User: The target is the SMEK domain-containing protein from Campylobacter.

Target sequence: MIRKEIIDSITKSIAILKYEIEHKQSLSDYSLNIYSENLYRDMLNVIYGYDLENANADNKNAEYIDLVDDKNKIFIQITSTKTKAKIDNTLKILETKPDFKIKILYLLDKPSPRDSSFDEWKNKYGIDVEKCLIDTKDLLKDINNLGQTKLGEIYSFFDTKILKTYTTEM

Starting minibinder sequence: NEFERIRKLLEEMLKEVQKMLEELEKEGGSPENEEQIEQAEVRISMIEFLMALNEILEKNEEEEEKKKQ

Structure prediction before any mutation:
Amino acid sequence: MIRKEIIDSITKSIAILKYEIEHKQSLSDYSLNIYSENLYRDMLNVIYGYDLENANADNKNAEYIDLVDDKNKIFIQITSTKTKAKIDNTLKILETKPDFKIKILYLLDKPSPRDSSFDEWKNKYGIDVEKCLIDTKDLLKDINNLGQTKLGEIYSFFDTKILKTYTTEM
Amino acid sequence: NEFERIRKLLEEMLKEVQKMLEELEKEGGSPENEEQIEQAEVRISMIEFLMALNEILEKNEEEEEKKKQ
Repeated sequence: MIRKEIIDSITKSIAILKYEIEHKQSLSDYSLNIYSENLYRDMLNVIYGYDLENANADNKNAEYIDLVDDKNKIFIQITSTKTKAKIDNTLKILETKPDFKIKILYLLDKPSPRDSSFDEWKNKYGIDVEKCLIDTKDLLKDINNLGQTKLGEIYSFFDTKILKTYTTEM
Repeated sequence: NEFERIRKLLEEMLKEVQKMLEELEKEGGSPENEEQIEQAEVRISMIEFLMALNEILEKNEEEEEKKKQ
């Protein structure tokens, strides 16, 4: 089940990126949100054992993607916006859902907030925000540290579906 | 080797998006161009993530082959 979702997500991301590049189309926000949503959601679920689902599917032009695992009380926002104000707004969810663990996955390099910002967030929410900020480099470190069984699962999906789709698709 | 085929395809895609980014940066000026520049940068980041994942998977396969010997 998760295996099929990962394969479908990666295949769609690569195929559409290739199509857009070949036709010089579409750096549109809508296309990007669809592909980053599927790829990183599936990777986060495999890497960390989460059951994340998309929470803002109706907002096709959003600068961010909200992923929620209600069972494990996990909220992850995927974004390219690096500002302190964005972090402030994301953390406001703790005012209504204080039992959730928050992460922000940056599609570009994650920001380096000032020490005073971390002090502010710790005083207000009681959390270490530095541990909440992740980027794709952090994901790759965690993937690289996965046991061989889990890497074999990722490889089997990547090799069987992506390679064959990629070599035969127009 | 399948990992090499994916690497070459991803490198080709990366070159094309980098070229698009360079052309957008030369035109400059408009809010629409600035948004397209960011979208190109995000696509570059996604391609680089897939390239790095491909390398991790390749190294893991090589280590598994050595253990069978």

All structures and binding effects discussed here are inferred by computation rather than observed.

What happens if the binder takes Glu2Arg, Arg43Trp and Ile56Asn?

Model: Predicted binding is much weaker, with no reliable placement on the target. Binder Arg43 originally forms a salt bridge with target Glu20, hydrogen bonds to the Ser26 backbone and touches Leu32. Binder Ile56 meets target Ile143 and Asn144, while binder Glu2 has no consistent partner. Losing the charge at 43 or the hydrophobic side chain at 56 could matter, but the effects cannot be separated.

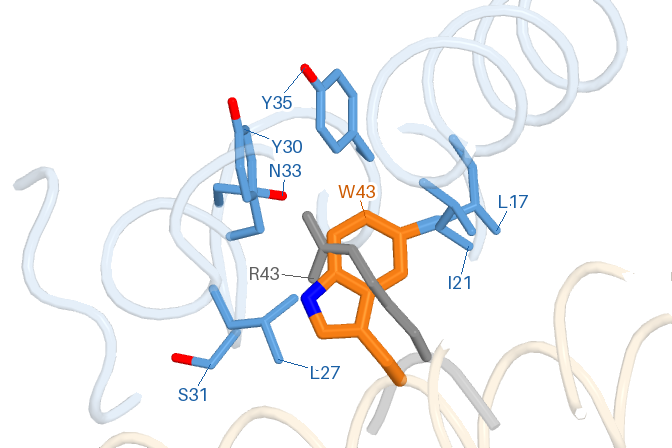
Binder Arg43Trp near target Leu17, Ile21 and Leu27, with the old side chain gray, the new one orange and target residues blue. Dashes in these pictures mark polar contacts in a single prediction; a bond that most other predictions lack is treated as absent in the text.

User: What about Leu24Val, in the binder's first helix?

Model: Predicted affinity is essentially unchanged, so the starting design remains the current lead. Binder Leu24 only grazes target Leu27, and the shorter valine has no lasting contact, suggesting there is little to lose here.

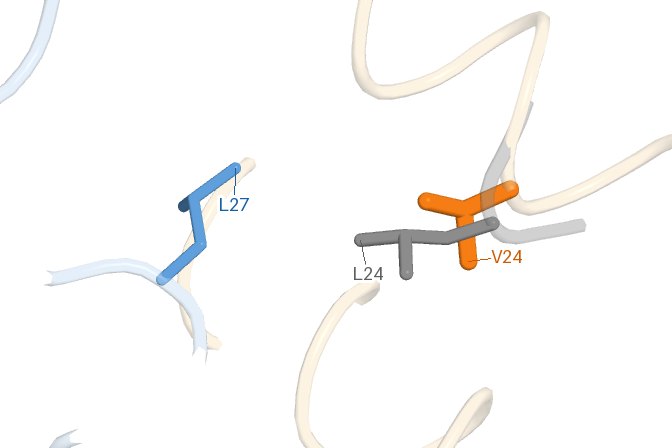
Binder Leu24Val beside target Leu27.

User: And Met13Asp, Glu16Trp and Leu53Met together?

Model: This variant is far less likely to bind, by the model, and has no dependable bound structure. In the current lead, binder Met13 lies against target Leu17, Lys18 and Ile21, binder Glu16 against Ile21, and binder Leu53 against Ile143. Aspartate would bring charge to a largely hydrophobic patch, though any of the substitutions could contribute.

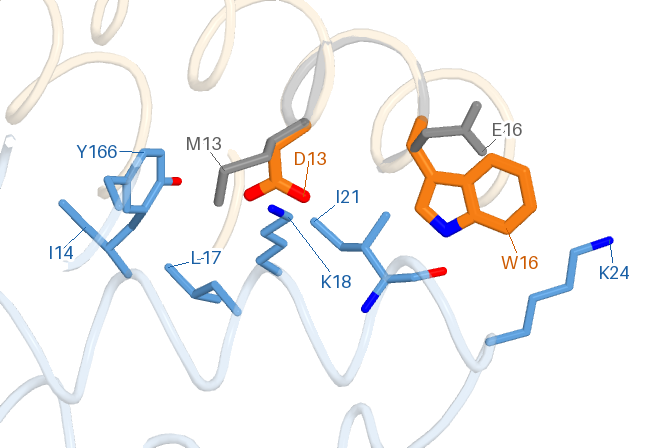
Binder Met13Asp and Glu16Trp, overlaid on the earlier pose, near target Leu17, Lys18 and Ile21.

User: How do Leu9Asn, Arg43Pro and Asn60Gln fare?

Model: They are expected to reduce affinity sharply, leaving the binder's position uncertain. Binder Leu9 only brushes target Lys18, and binder Asn60 touches target Leu151. Proline at 43 removes the salt bridge to target Glu20 and may distort the binder's second helix, making it a plausible but unconfirmed cause.

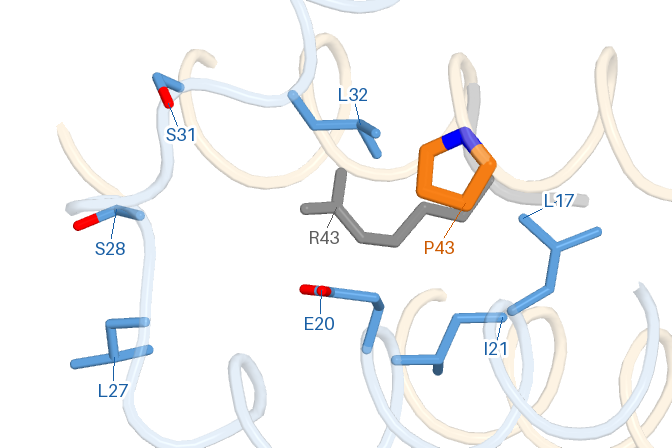
Binder Arg43Pro near target Leu17, Glu20, Leu27 and Leu32.

User: What do Ile6Phe and Met46Phe do?

Model: The variant is predicted to bind more tightly and becomes the current lead. Binder Ile6 has no regular partner, whereas Phe6 reaches target Ile14, Phe158 and Leu163. In the second helix, binder Met46 touches target Tyr35 and Tyr40, while Phe46 meets Ser13 and Leu39. Elsewhere, binder Arg5 gains target Thr167, binder Leu53 gains target Phe158, and binder Val42 loses target Leu32. The rings probably cover hydrophobic surface more fully, but the credit belongs to the pair.

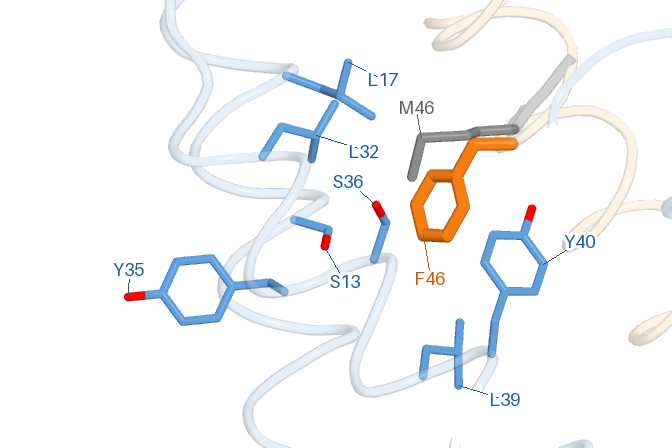
Binder Met46Phe among target Ser13, Tyr35, Leu39 and Tyr40.

User: With those carried forward, what about Glu38Asp and Leu57Ser?

Model: Predicted affinity is much lower, and no convincing complex emerges. In the current lead, binder Glu38 hydrogen bonds to target Ser80, and binder Leu57 rests against target Ile154, Tyr155 and Phe158. Aspartate may fall short of that bond, and small, polar serine would poorly cover the hydrophobic cluster.

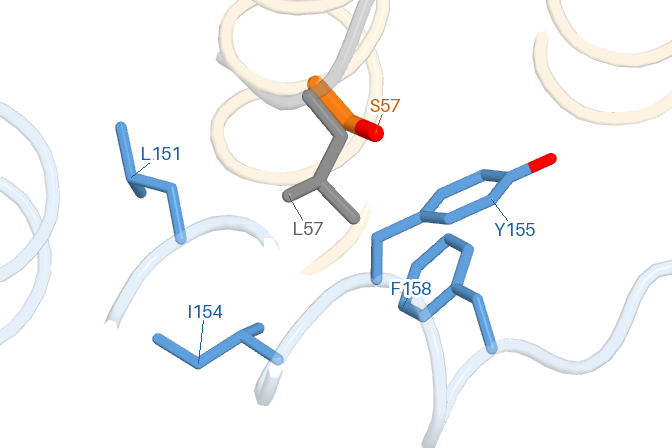
Binder Leu57Ser, overlaid on the earlier pose, near target Ile154, Tyr155 and Phe158.

User: Suppose the binder takes Glu16Asp, Val42Ala and Phe49Ile.

Model: Predicted binding is far weaker, without a trustworthy arrangement. Binder Phe49 normally sits among target Tyr40, Thr136, Leu139, Leu140 and Ile143, a pocket that isoleucine may underfill. The other substitutions shorten binder Glu16, which touches target Ile21, and binder Val42, which skims target Ser80, Leu107 and Leu108, so the cause is not isolated.

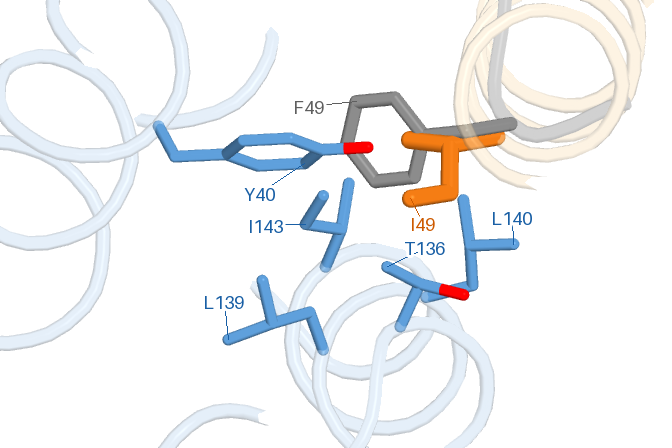
Binder Phe49Ile, overlaid on the earlier pose, among target Tyr40, Leu139, Leu140 and Ile143.

User: What does Arg43Phe do alone?

Model: It is predicted to bind more weakly than the current lead. Binder Arg43 lies along target Leu17, Leu27 and Leu32 while pairing with Glu20. Phenylalanine keeps Leu17 and Leu32 but loses Leu27 and the salt bridge. The binder's first helix also loses contacts with target Ile14 and Ile21. This site seems to suit arginine's combination of a long carbon chain and a positive tip.

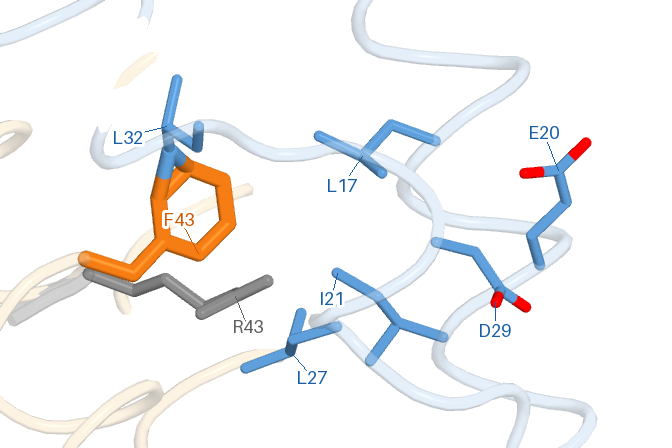
Binder Arg43Phe near target Leu17, Glu20, Leu27 and Leu32.

User: And Phe46Lys?

Model: That substitution is expected to reduce affinity greatly, and the model cannot place the binder with confidence. The ring of binder Phe46 sits against target Ser13 and Leu39. Lysine would probably bury a charge there with no acidic partner.

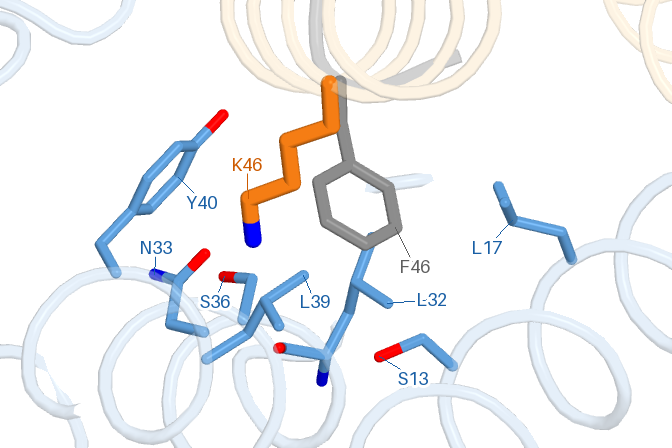
Binder Phe46Lys, overlaid on the earlier pose, near target Ser13, Ser36 and Leu39.

User: How about Arg43Ser, Leu50Tyr and Ile56Val?

Model: The combination is much less likely to bind, by the model, and yields no reliable complex. Serine at binder position 43 cannot reproduce the salt bridge to target Glu20. Tyrosine adds bulk where binder Leu50 lightly meets target Leu39 and Phe158, and valine shortens binder Ile56 beside target Ile143 and Asn144. Each could contribute.

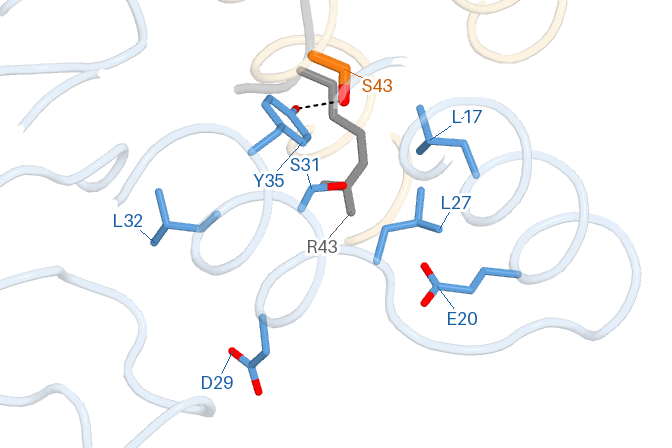
Binder Arg43Ser near target Leu17, Glu20, Leu27 and Leu32.

User: What is the effect of Leu53Val?

Model: Predicted affinity is far lower, with the bound arrangement unresolved. Binder Leu53 spans target Ile143 and Phe158. Valine is also hydrophobic, but it is shorter and less favorable in a helix, so it may fail to bridge them.

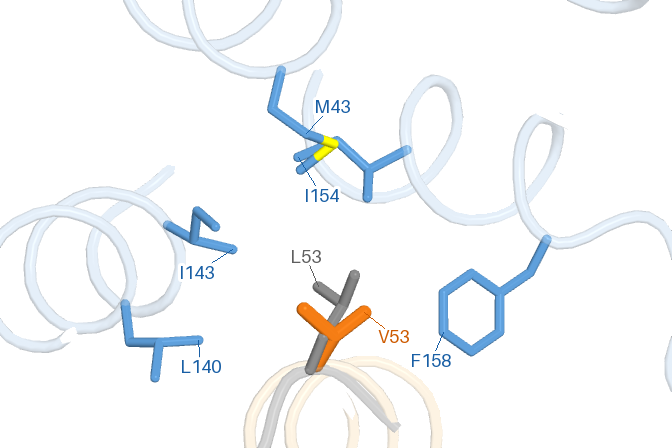
Binder Leu53Val, overlaid on the earlier pose, near target Met43, Ile143 and Phe158.

User: And Phe46Thr, Ile47Asp and Leu50Arg?

Model: This variant is predicted to bind much more weakly and finds no credible placement. In the current lead, binder Phe46 meets target Ser13 and Leu39, binder Ile47 meets target Leu17, and binder Leu50 sits at the edge of target Leu39 and Phe158. Making this whole stretch polar or charged probably spoils its match to a mostly hydrophobic surface.

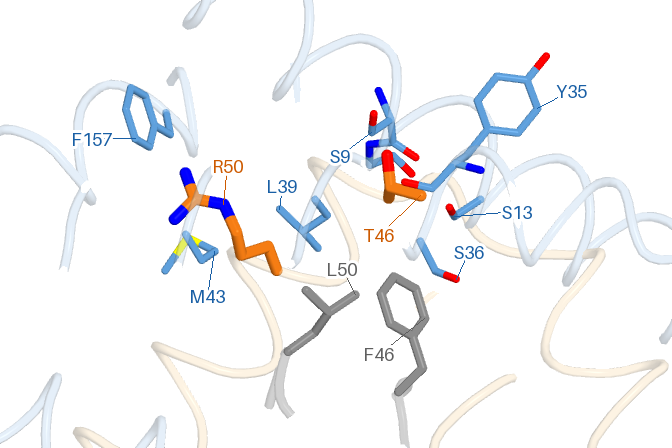
Binder Phe46Thr and Leu50Arg, overlaid on the earlier pose, near target Ser13, Leu39 and Met43.

User: What happens with Glu38Arg?

Model: Predicted binding is much weaker, and the binder's location becomes uncertain. Binder Glu38 hydrogen bonds to Ser80 in a target loop. Arginine is longer and donates hydrogen bonds rather than accepting them, which may not suit this spot, though that bond alone hardly explains so large a drop.

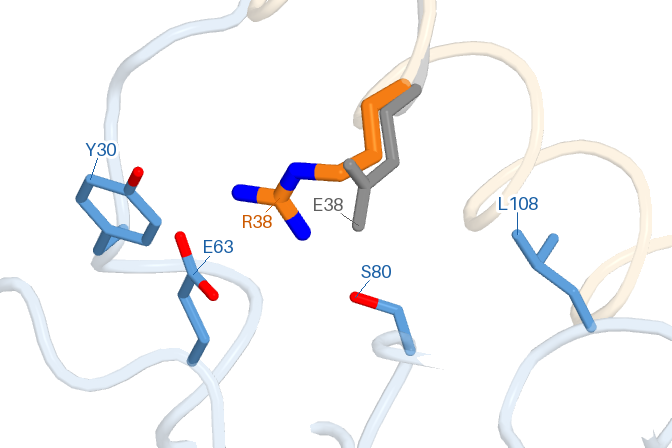
Binder Glu38Arg, overlaid on the earlier pose, near target Glu63, Ser80 and Leu108.

User: What about Glu2Asp, near the start of the binder?

Model: Predicted affinity stays about level, and the current lead stands. Binder Glu2 now touches target Leu163. Aspartate keeps that contact and adds a hydrogen bond to target Thr167, but it also sits near the negative charge of target Asp159. Attraction and repulsion may roughly cancel.

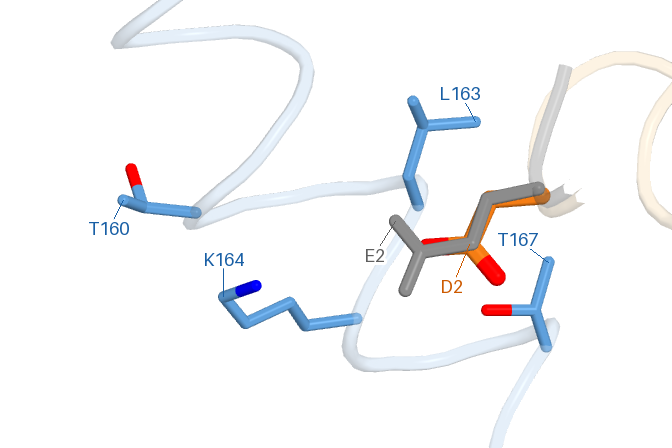
Binder Glu2Asp near target Leu163 and Thr167.

User: And Glu2Lys?

Model: Predicted affinity is higher, so this becomes the current lead. Binder Lys2 retains glutamate's contact with target Leu163, reaches Thr167, hydrogen bonds to Tyr155 and forms a salt bridge with Asp159. Elsewhere, binder Gln39 gains a hydrogen bond to target Asn33, and binder Leu53 reaches target Ile154. A positive charge appears to complement Asp159. The earlier Glu2Arg came with other substitutions and on a different lead, so it says little about charge here.

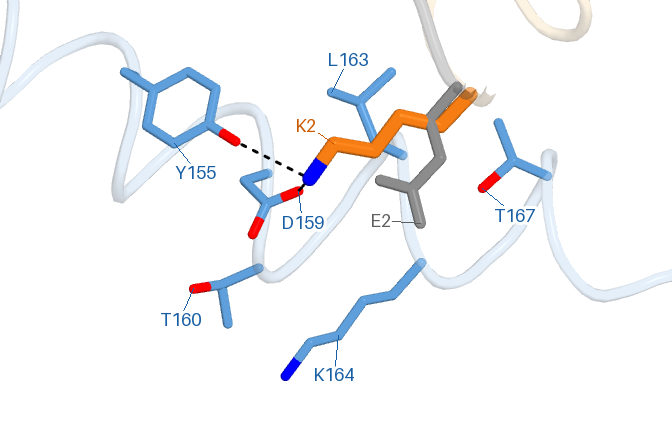
Binder Glu2Lys near target Tyr155, Asp159, Leu163 and Thr167.

User: Keeping Lys2, what does Ile56Phe do?

Model: The binder is far less likely to bind, by the model, with no well-defined complex. Binder Ile56 fits against target Ile143 and Asn144, where a rigid ring may be too bulky. The variants with asparagine or valine here also have much lower predicted affinity, although both carry other substitutions.

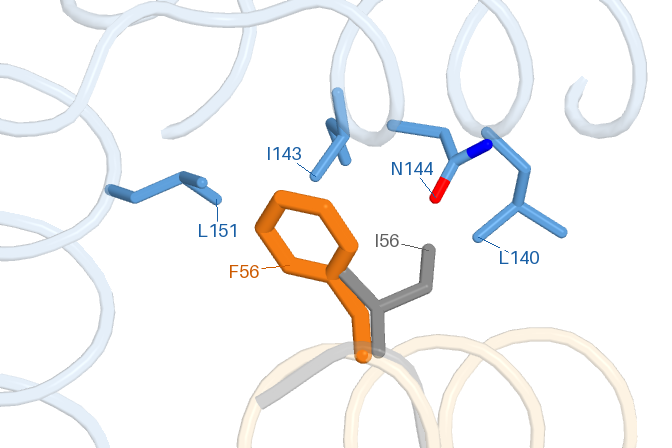
Binder Ile56Phe, overlaid on the earlier pose, near target Leu140, Ile143 and Asn144.

User: How do Glu16Ala, Ala52Gly and Asn60Tyr fare together?

Model: They are expected to enhance affinity, and the current lead takes all three. Binder Asn60 only grazes target Gln148 and Leu151, whereas Tyr60 lies against both, plus Gly152 and Tyr155. Binder Ala16 keeps the contact with target Ile21, while Gly52 loosens alanine's contact with target Leu140.

New hydrogen bonds join binder Ser45 to target Thr136 and binder Glu61 to target Tyr155. Meanwhile binder Gln36, Leu53 and Glu64 lose target Leu27, Ile154 and Gln148, respectively. The tyrosine's broad contact is a plausible source of the gain, but no variant tests it alone.

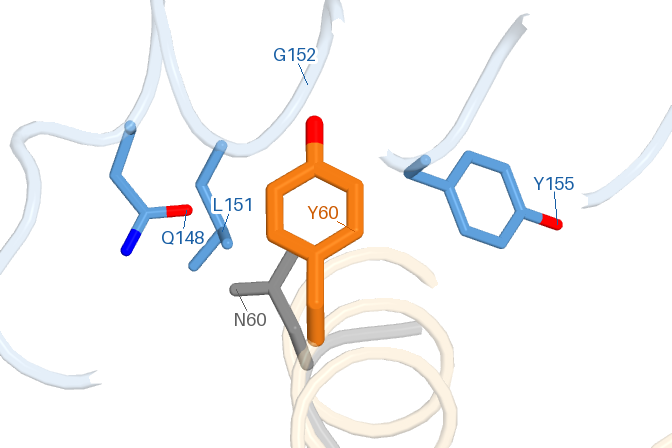
Binder Asn60Tyr near target Gln148, Leu151, Gly152 and Tyr155.

User: What about Leu53Met by itself?

Model: Predicted binding is far weaker, and no dependable placement remains. Binder Leu53 still sits between target Ile143 and Phe158. With both shorter valine and flexible, unbranched methionine faring badly in the predictions, this site appears to need leucine's shape as well as its hydrophobicity.

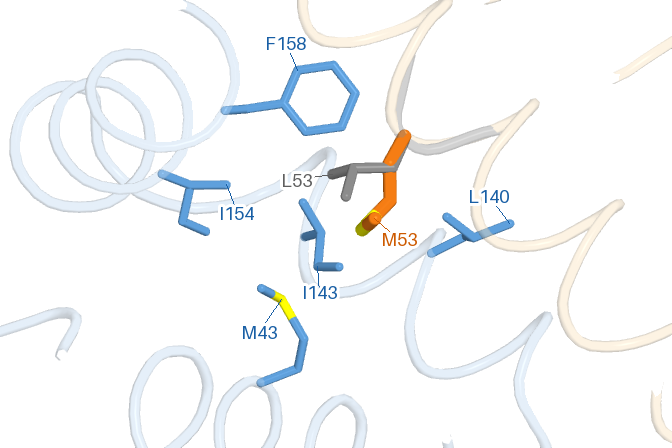
Binder Leu53Met, overlaid on the earlier pose, near target Ile143, Ile154 and Phe158.

User: And Met20Ile?

Model: It makes little difference to predicted affinity, and the current lead is kept. Binder Met20 touches target Leu27, whereas isoleucine has no persistent partner, suggesting that this contact is dispensable.

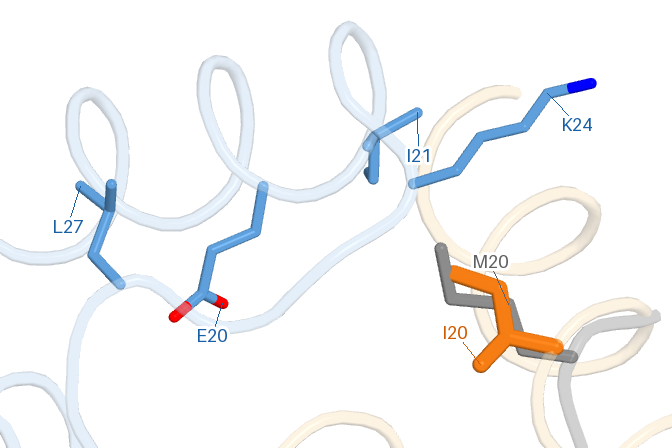
Binder Met20Ile near target Ile21 and Leu27.

User: Which design comes out best overall?

Model: It is the one carrying Glu2Lys, Ile6Phe, Glu16Ala, Met46Phe, Ala52Gly and Asn60Tyr. It is predicted to bind much more tightly than the starting design, and its interface is modelled with confidence.

Final sequence: NKFERFRKLLEEMLKAVQKMLEELEKEGGSPENEEQIEQAEVRISFIEFLMGLNEILEKYEEEEEKKKQ

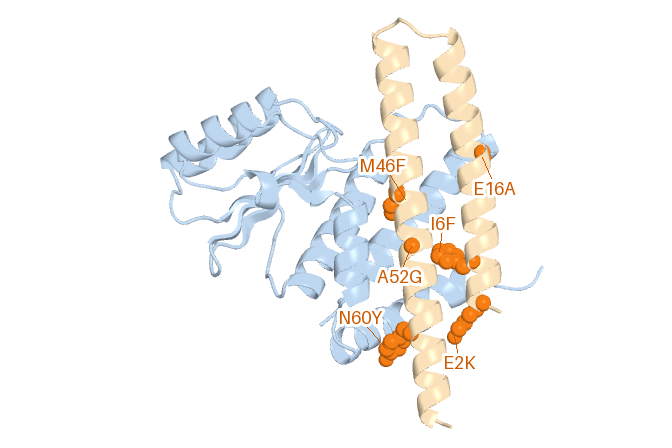
The whole final complex, with the target pale blue, the binder pale orange and side chains that differ from the start as orange spheres.

User: What does this target want from a binder?

Model: The predictions favor a closely fitted hydrophobic face on the binder's second helix. That means phenylalanine at 46 against target Ser13, Ser36 and Leu39, leucine at 53 between target Ile143 and Phe158, and isoleucine at 56 beside target Leu140, Ile143 and Asn144. Binder Phe49, in the pocket around target Tyr40 and Leu139, and binder Leu57, against target Ile154, Tyr155 and Phe158, also look important, though neither is tested alone.

Aromatic rings appear to extend this face, with binder Phe6 near target Ile14, Phe158 and Leu163, and binder Tyr60 along target Gln148 to Tyr155, but both arrive with other substitutions. The favored polar pairings are binder Lys2 with target Asp159, binder Arg43 with target Glu20, and binder Glu38 with target Ser80.

Binder positions 20 and 24 tolerate the conservative changes tried. The predictions argue against charge in the hydrophobic face, reversing the charge at 38, removing it at 43, adding a ring at 56, or replacing Leu53 even with a similar side chain.